Client: A lone tryptophan sits on a strand at this site, among helices rich in charged residues. The target is a VRR-NUC domain-containing protein from Paracoccaceae: MVTSDFKLTSTLEATVEDTVIAWAENNGWVHRFMSYRGRRGCPDSFFFGFGVIVMIEFKKPKKGLDRLQIEEHRRLEDAGLRPWVVSKAETGIEILRRMMK
The starting antibody Fv is: VH: EVQLVESGGGLVQPGGSLRLSCAASGYTFNNYFINWVRQAPGKGLEWVGDIFPKNDFINYNQNFKDRFTISRDKSKNTAYLQMNSLRAEDTAVYYCARSRTLPTAYAYLDYWGQGTLVTVSS VL: DIQMTQSPSSLSASVGDRVTITCRASESVDEYDDAYFNWFQQKPGKAPKLLIYSEDYLQSGVPSRFSGSGSGTDFTLTISSLQPEDFATYYCHQTSVFYSAFGQGTKVEIK

Co-folded model of the target and the binder:
């Protein structure tokens, strides 16, 4: 049984990532945290639905990616995939909403 | 080699319509945004909007959303800018340029076309 | 809407001078999701050319005399030793996931 104190604390401490994932799962997306076996730079979150895959890296503005992530995003984009870097829930939700077509 | 070529510019009367084309070659069209940027004579650059051809993810500068429409034809590797209800202040060189989603992964607006001139005059 | 104000609007400098161009955004880059700040060079009759992306990364093929710096609302393009080919107009630029905007430009004249 969730109390109002527990619910408020959970709400106030919810991350951008948790907020986007909750919205996505309530709107027909399947979310998975992902990593590569033996390789670095994988985007952290994958969203599957509506015939597409959306990759999102949840990072702080301006300091979002290290060099290994930048290089991997480049490789993924060259392969036809489009990783996103998101630091606010509104942005992540809007990306997913537009991809729902 | 990456090339972007705009076409369709010309003289049009106020209230008229015009469709610009941006033909892309030398890269995988579906993997890059196509941006439209305009420049009025003697003025600065003004972003009009962009499109991601793979899934029609489109963004507009609010100033143009009611009169301009961006689209594409994947089979021709071409993006379009449909301009309606044209006004004298729409007189400009219109550029297309490509980008990825993030400058930190790729340089943003790294290739530009040479532009096509639109003149709106009576 | 983000507004970008460049300073100065124009300047004249000699070959070899250090030139500094500033750009102020009406809202902080840190307040916009996934916002990035760039610099472009444009010569008369030509399309713009990317110089600096993501505040301070030098685009491939751009001479090392160009550098970018700044954060928040204040950004700077520096040309450490001005060359004759640097005669151009320079634009700051901010982009985010859904929006893009250019500054009004700074014309650099060499003589």

Consultant: Every structure and outcome here is a computed prediction, with no assay behind it. Numbering runs sequentially along each chain. H: and L: mark the binder's heavy and light chains, and unprefixed residues are the target's. The starting design, our first running best, has no reliable pose.

Client: What do L:D30->E and L:E31->V do?

Consultant: The variant ranks about level, so neither is kept. In its model, L:E30 rests against K62 and L:V31 grazes K88.

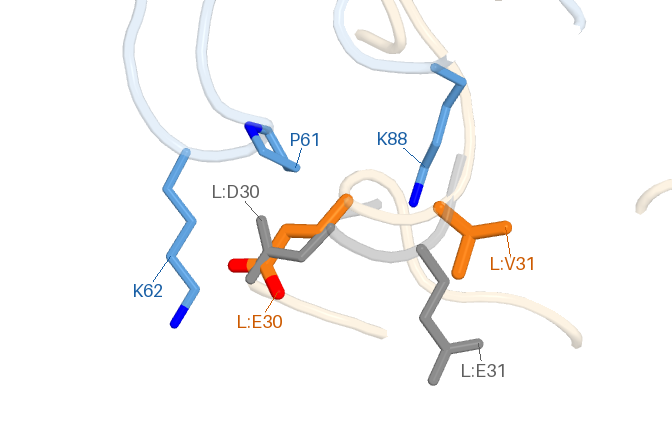
L:D30->E and L:E31->V near K62 and K88, with old side chains gray, new ones orange and target residues blue. Only one of the repeated predictions is pictured each time, with dashes for its possible hydrogen bonds; only those that persist from model to model count as bonds in the text.

Client: And H:Y32->D, H:R100->A and L:D30->V?

Consultant: Predicted affinity falls, and they are dropped. With no trustworthy pose before or after, contacts cannot say why.

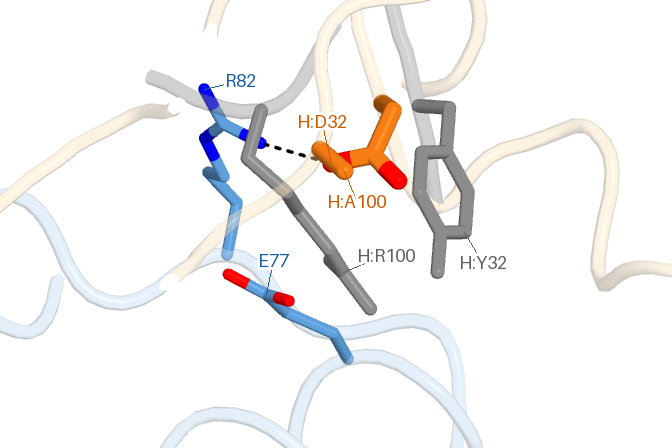
H:R100->A and H:Y32->D near E77 and R82.

Client: What about H:K54->N with H:L102->G?

Consultant: This ranks higher and becomes the running best. A pose emerges, with H:N54 in CDR-H2 hydrogen-bonding to the G80 backbone. H:G102 makes no lasting contact, though glycine may let CDR-H3 settle. Either edit could be responsible.

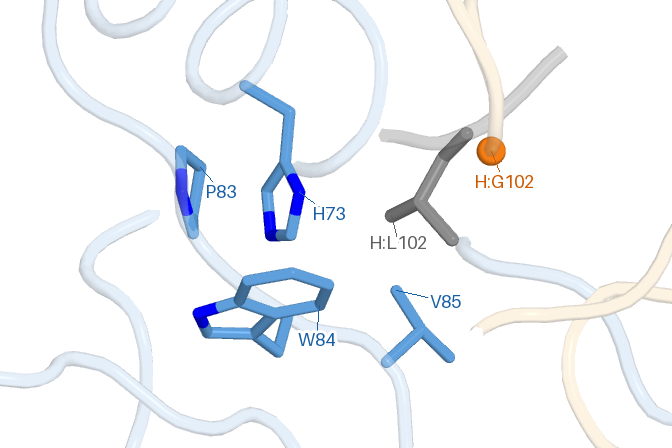
H:L102->G near H73, P83, W84 and V85.

Client: How do H:T28->N, H:F52->Y and H:T104->D fare?

Consultant: The modelled interaction gets stronger, and all three carry forward. H:Y52 keeps the ring's contact with R82, and its hydroxyl allows a hydrogen bond to E77. H:D104 gives up threonine's bond to E77 for a salt bridge with R74. H:N28, newly in reach, brushes D78. Both polar pairings suit this charged helix, but the credit is shared.

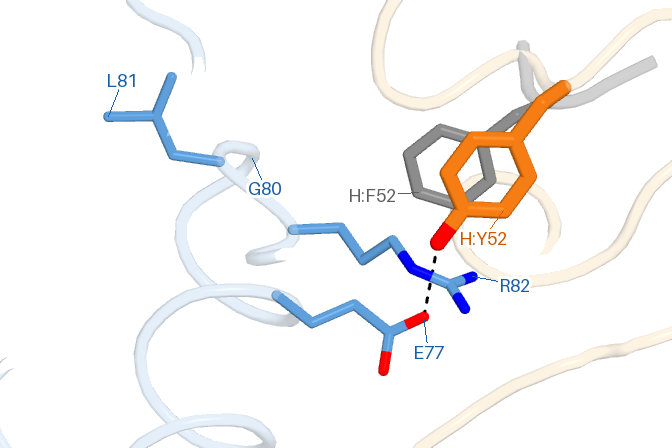
H:F52->Y near E77, G80, L81 and R82.

Client: Next, H:N28->A, H:Y52->F and L:F98->W?

Consultant: Predicted affinity falls sharply, the pose becomes uncertain, and none is kept. H:F52 lacks the hydroxyl that bonds to E77. L:F98, in CDR-L3, lies against T91, E94, I95 and R98, where tryptophan may be too bulky.

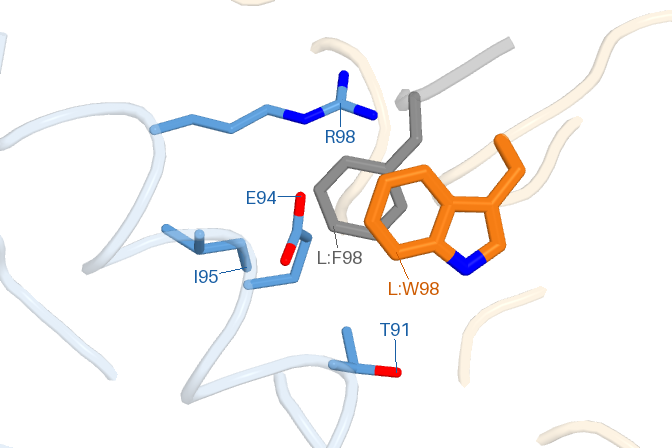
L:F98->W near T91, E94, I95 and R98.

Client: H:N59->L, H:T101->K and L:V97->I?

Consultant: These are expected to reduce affinity, so the running best stands. H:L59 touches R98 but cannot hydrogen-bond as asparagine does. L:I97 moves from W84 to T91 and I95, while L:F98 loses I95 and R98, suggesting crowding. H:K101 keeps the backbone bond to R82 but brings positive charge near it.

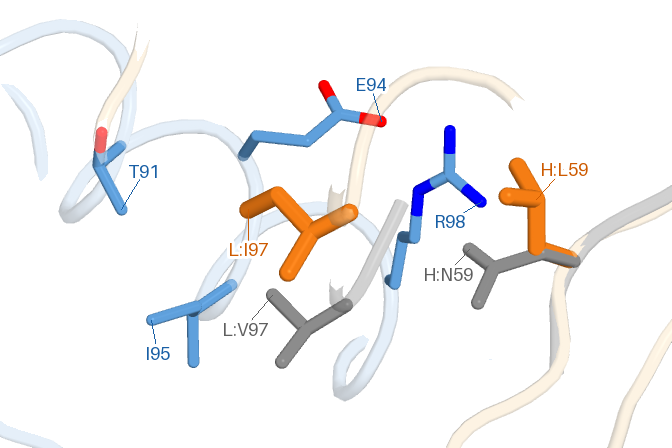
L:V97->I and H:N59->L near T91, E94, I95 and R98.

Client: What does L:D33->Y do alone?

Consultant: It ranks higher and is kept. The CDR-L1 aspartate hydrogen-bonds with S87, K88 and T91, whereas tyrosine lies along E90, T91 and E94. A neutral ring probably suits that acidic helix face better. Elsewhere, H:N28 gains a hydrogen bond to D78, and the H:I58 backbone gains one to R98.

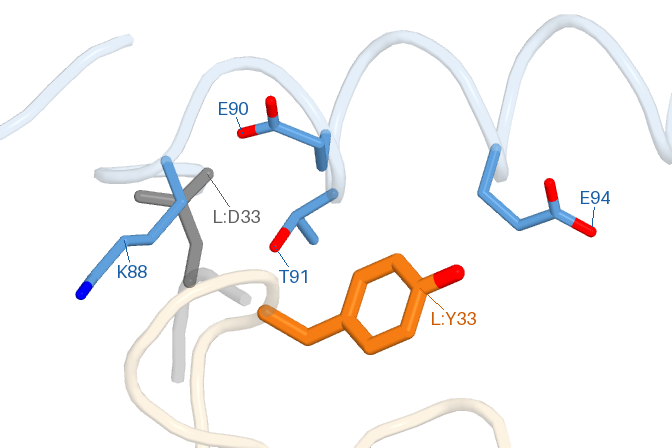
L:D33->Y near K88, E90, T91 and E94.

Client: And H:N31->V with H:T101->F?

Consultant: The modelled interaction gets much weaker, and the pair is dropped. H:V31 still touches E77 but cannot bond to D78, and H:F101 keeps only the backbone bond to R82, losing threonine's side-chain bond. The pose shifts, and H:N28 also releases D78, so the loss may reflect that rearrangement.

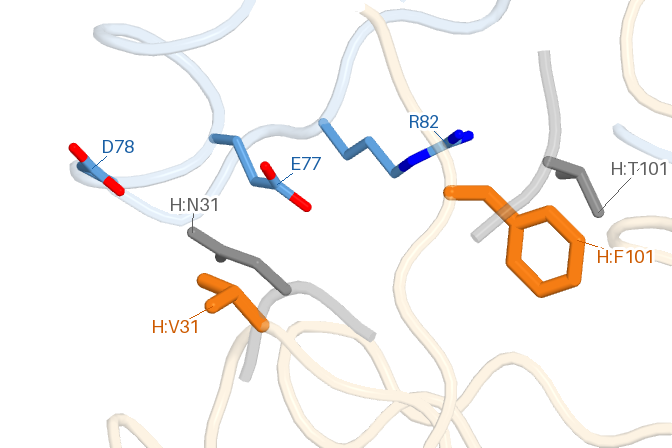
H:N31->V and H:T101->F near E77, D78 and R82.

Client: What of H:Y52->T and L:F98->W?

Consultant: The variant ranks far lower and is discarded, with no dependable pose. Threonine is probably too short to replace tyrosine at E77 and R82, and tryptophan again may fit poorly against T91, E94 and I95.

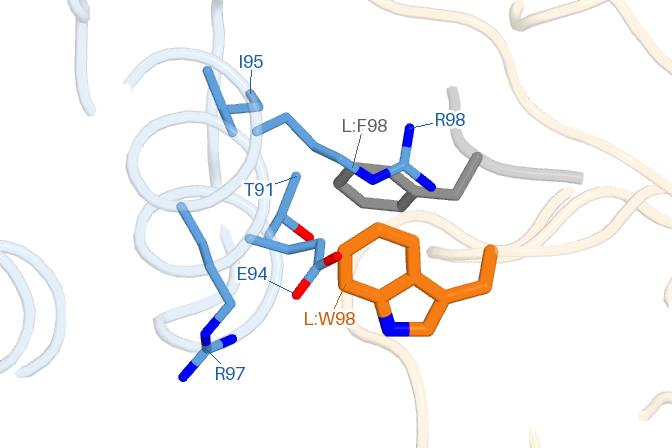
L:F98->W near T91, E94, I95 and R98, overlaid on the earlier pose.

Client: L:Y33->I with L:F98->R?

Consultant: Predicted affinity falls steeply, so neither stays, and the pose is again unresolved. Both rings covering T91 and E94 go at once, and arginine may be unwelcome beside hydrophobic I95.

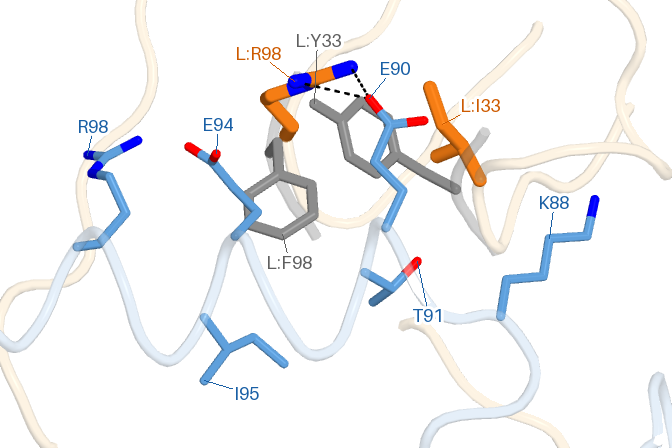
L:Y33->I and L:F98->R near E90, T91, E94 and I95.

Client: How about H:I58->T, H:D104->L and L:F98->E?

Consultant: They are expected to reduce affinity greatly and are dropped. Without a reliable pose, I can only infer that glutamate is repelled by E94. H:D104, now against I70, also loses the charge suited to R74. H:I58 bonds to R98 through its backbone, which threonine could also do.

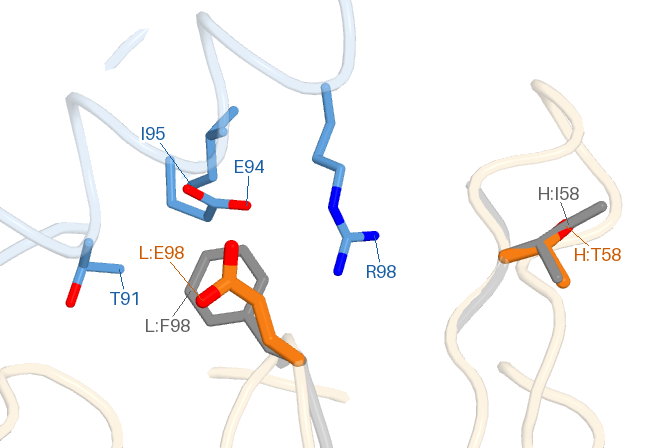
L:F98->E and H:I58->T near T91, E94, I95 and R98, overlaid on the earlier pose.

Client: And H:I58->N with H:D104->G?

Consultant: This ranks much lower, leaving the running best unchanged. H:N58 retains the backbone bond to R98, while H:G104 only skims I70. Losing the acid near R74 may matter, but these small contact changes hardly explain so large a fall.

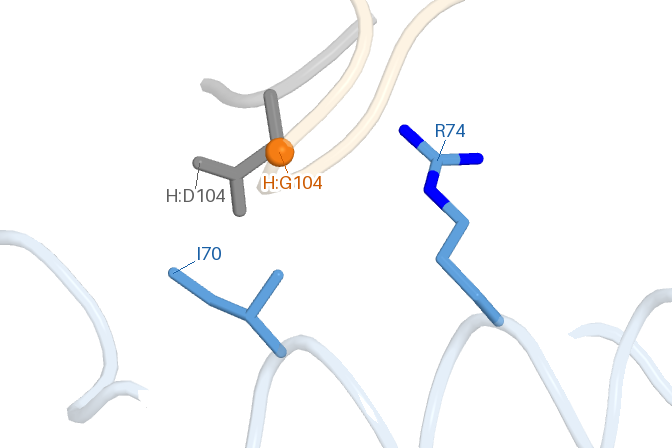
H:D104->G near I70 and R74.

Client: What about H:N31->V, H:N55->L and L:Q59->A?

Consultant: Predicted affinity rises, and all three carry forward. Where asparagine only grazes W84 and M99, H:L55 nestles against R82 and W84, plausibly a good hydrophobic fit with the indole and arginine's stalk. H:V31 again keeps E77 and gives up D78, and L:59 has no lasting contact either way.

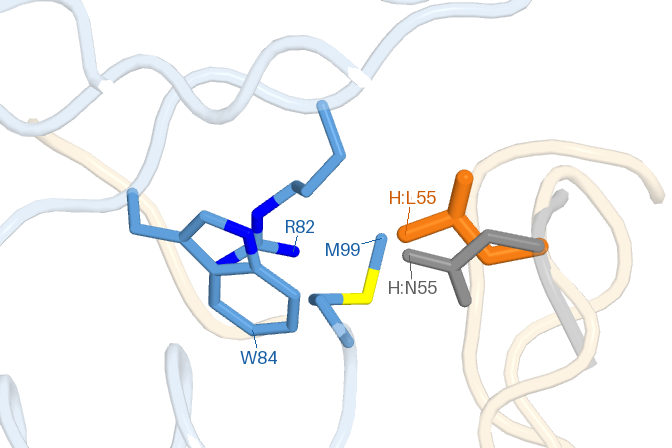
H:N55->L near R82, W84 and M99.

Client: H:T101->F with L:Y57->E?

Consultant: The modelled interaction gets stronger, making this the running best. H:F101 again keeps just the backbone bond to R82, and L:57 stays clear of the target. H:N54 gains a bond to the L81 backbone and H:A105 reaches K62, though H:R100 approaches like-charged R82. H:V31 and H:F101 now coexist, so their earlier loss seems to depend on context.

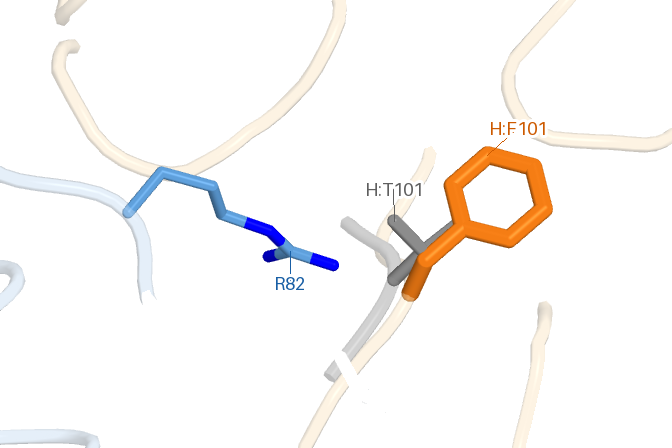
H:T101->F near R82.

Client: And H:L55->Q with L:Y32->P?

Consultant: The variant ranks far lower and is set aside. H:Q55 touches L81, R82 and M99 and bonds to the R82 backbone, but leaves W84. L:P32 gives up tyrosine's contact with E90, just brushes V85, and may distort CDR-L1. The bonds from H:N28 to D78 and H:N54 to L81 also disappear.

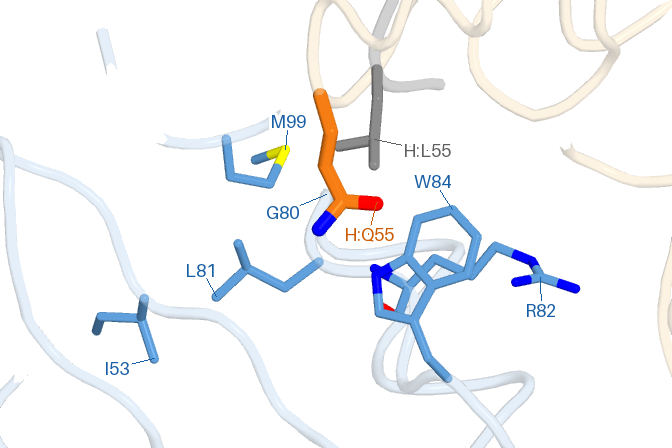
H:L55->Q near L81, R82, W84 and M99.

Client: Which design is best overall?

Consultant: The one completed by H:T101->F and L:Y57->E, which ranks far higher than the start and has a confidently predicted interface: VH: EVQLVESGGGLVQPGGSLRLSCAASGYNFNVYFINWVRQAPGKGLEWVGDIYPNLDFINYNQNFKDRFTISRDKSKNTAYLQMNSLRAEDTAVYYCARSRFGPDAYAYLDYWGQGTLVTVSS VL: DIQMTQSPSSLSASVGDRVTITCRASESVDEYYDAYFNWFQQKPGKAPKLLIYSEDELASGVPSRFSGSGSGTDFTLTISSLQPEDFATYYCHQTSVFYSAFGQGTKVEIK

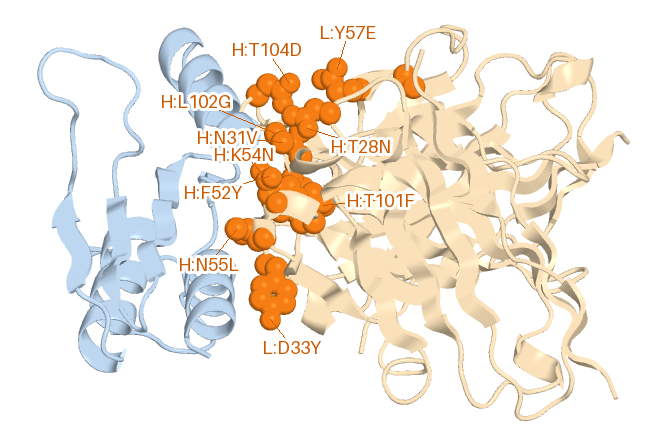
The final complex, with the target pale blue, the binder pale orange and side chains that differ from the start as orange spheres.

Client: So what does this target want?

Consultant: The predictions favor aromatic rings at L:33 and L:98 against the helix bearing E90, T91, E94 and I95, with L:Y32 alongside. Only L:Y33 is supported by a single edit. They favor hydrophobic cover for W84 from H:L55, H:F57 and L:V97.

Around that, they favor matched polar partners: H:Y52 and H:R100 for E77, H:D104 for R74, H:N28 for D78, H:N59 for R98, L:E55 for K62, L:D34 for S87, K88 and T91, and H:N54 for the backbone of E77 and L81.

Avoid enlarging or charging L:F98, replacing H:Y52, H:I58 or H:D104, and pairing a polar H:55 with proline at L:32. Each of those predicted losses comes from combined edits, so the blame on any one position is tentative.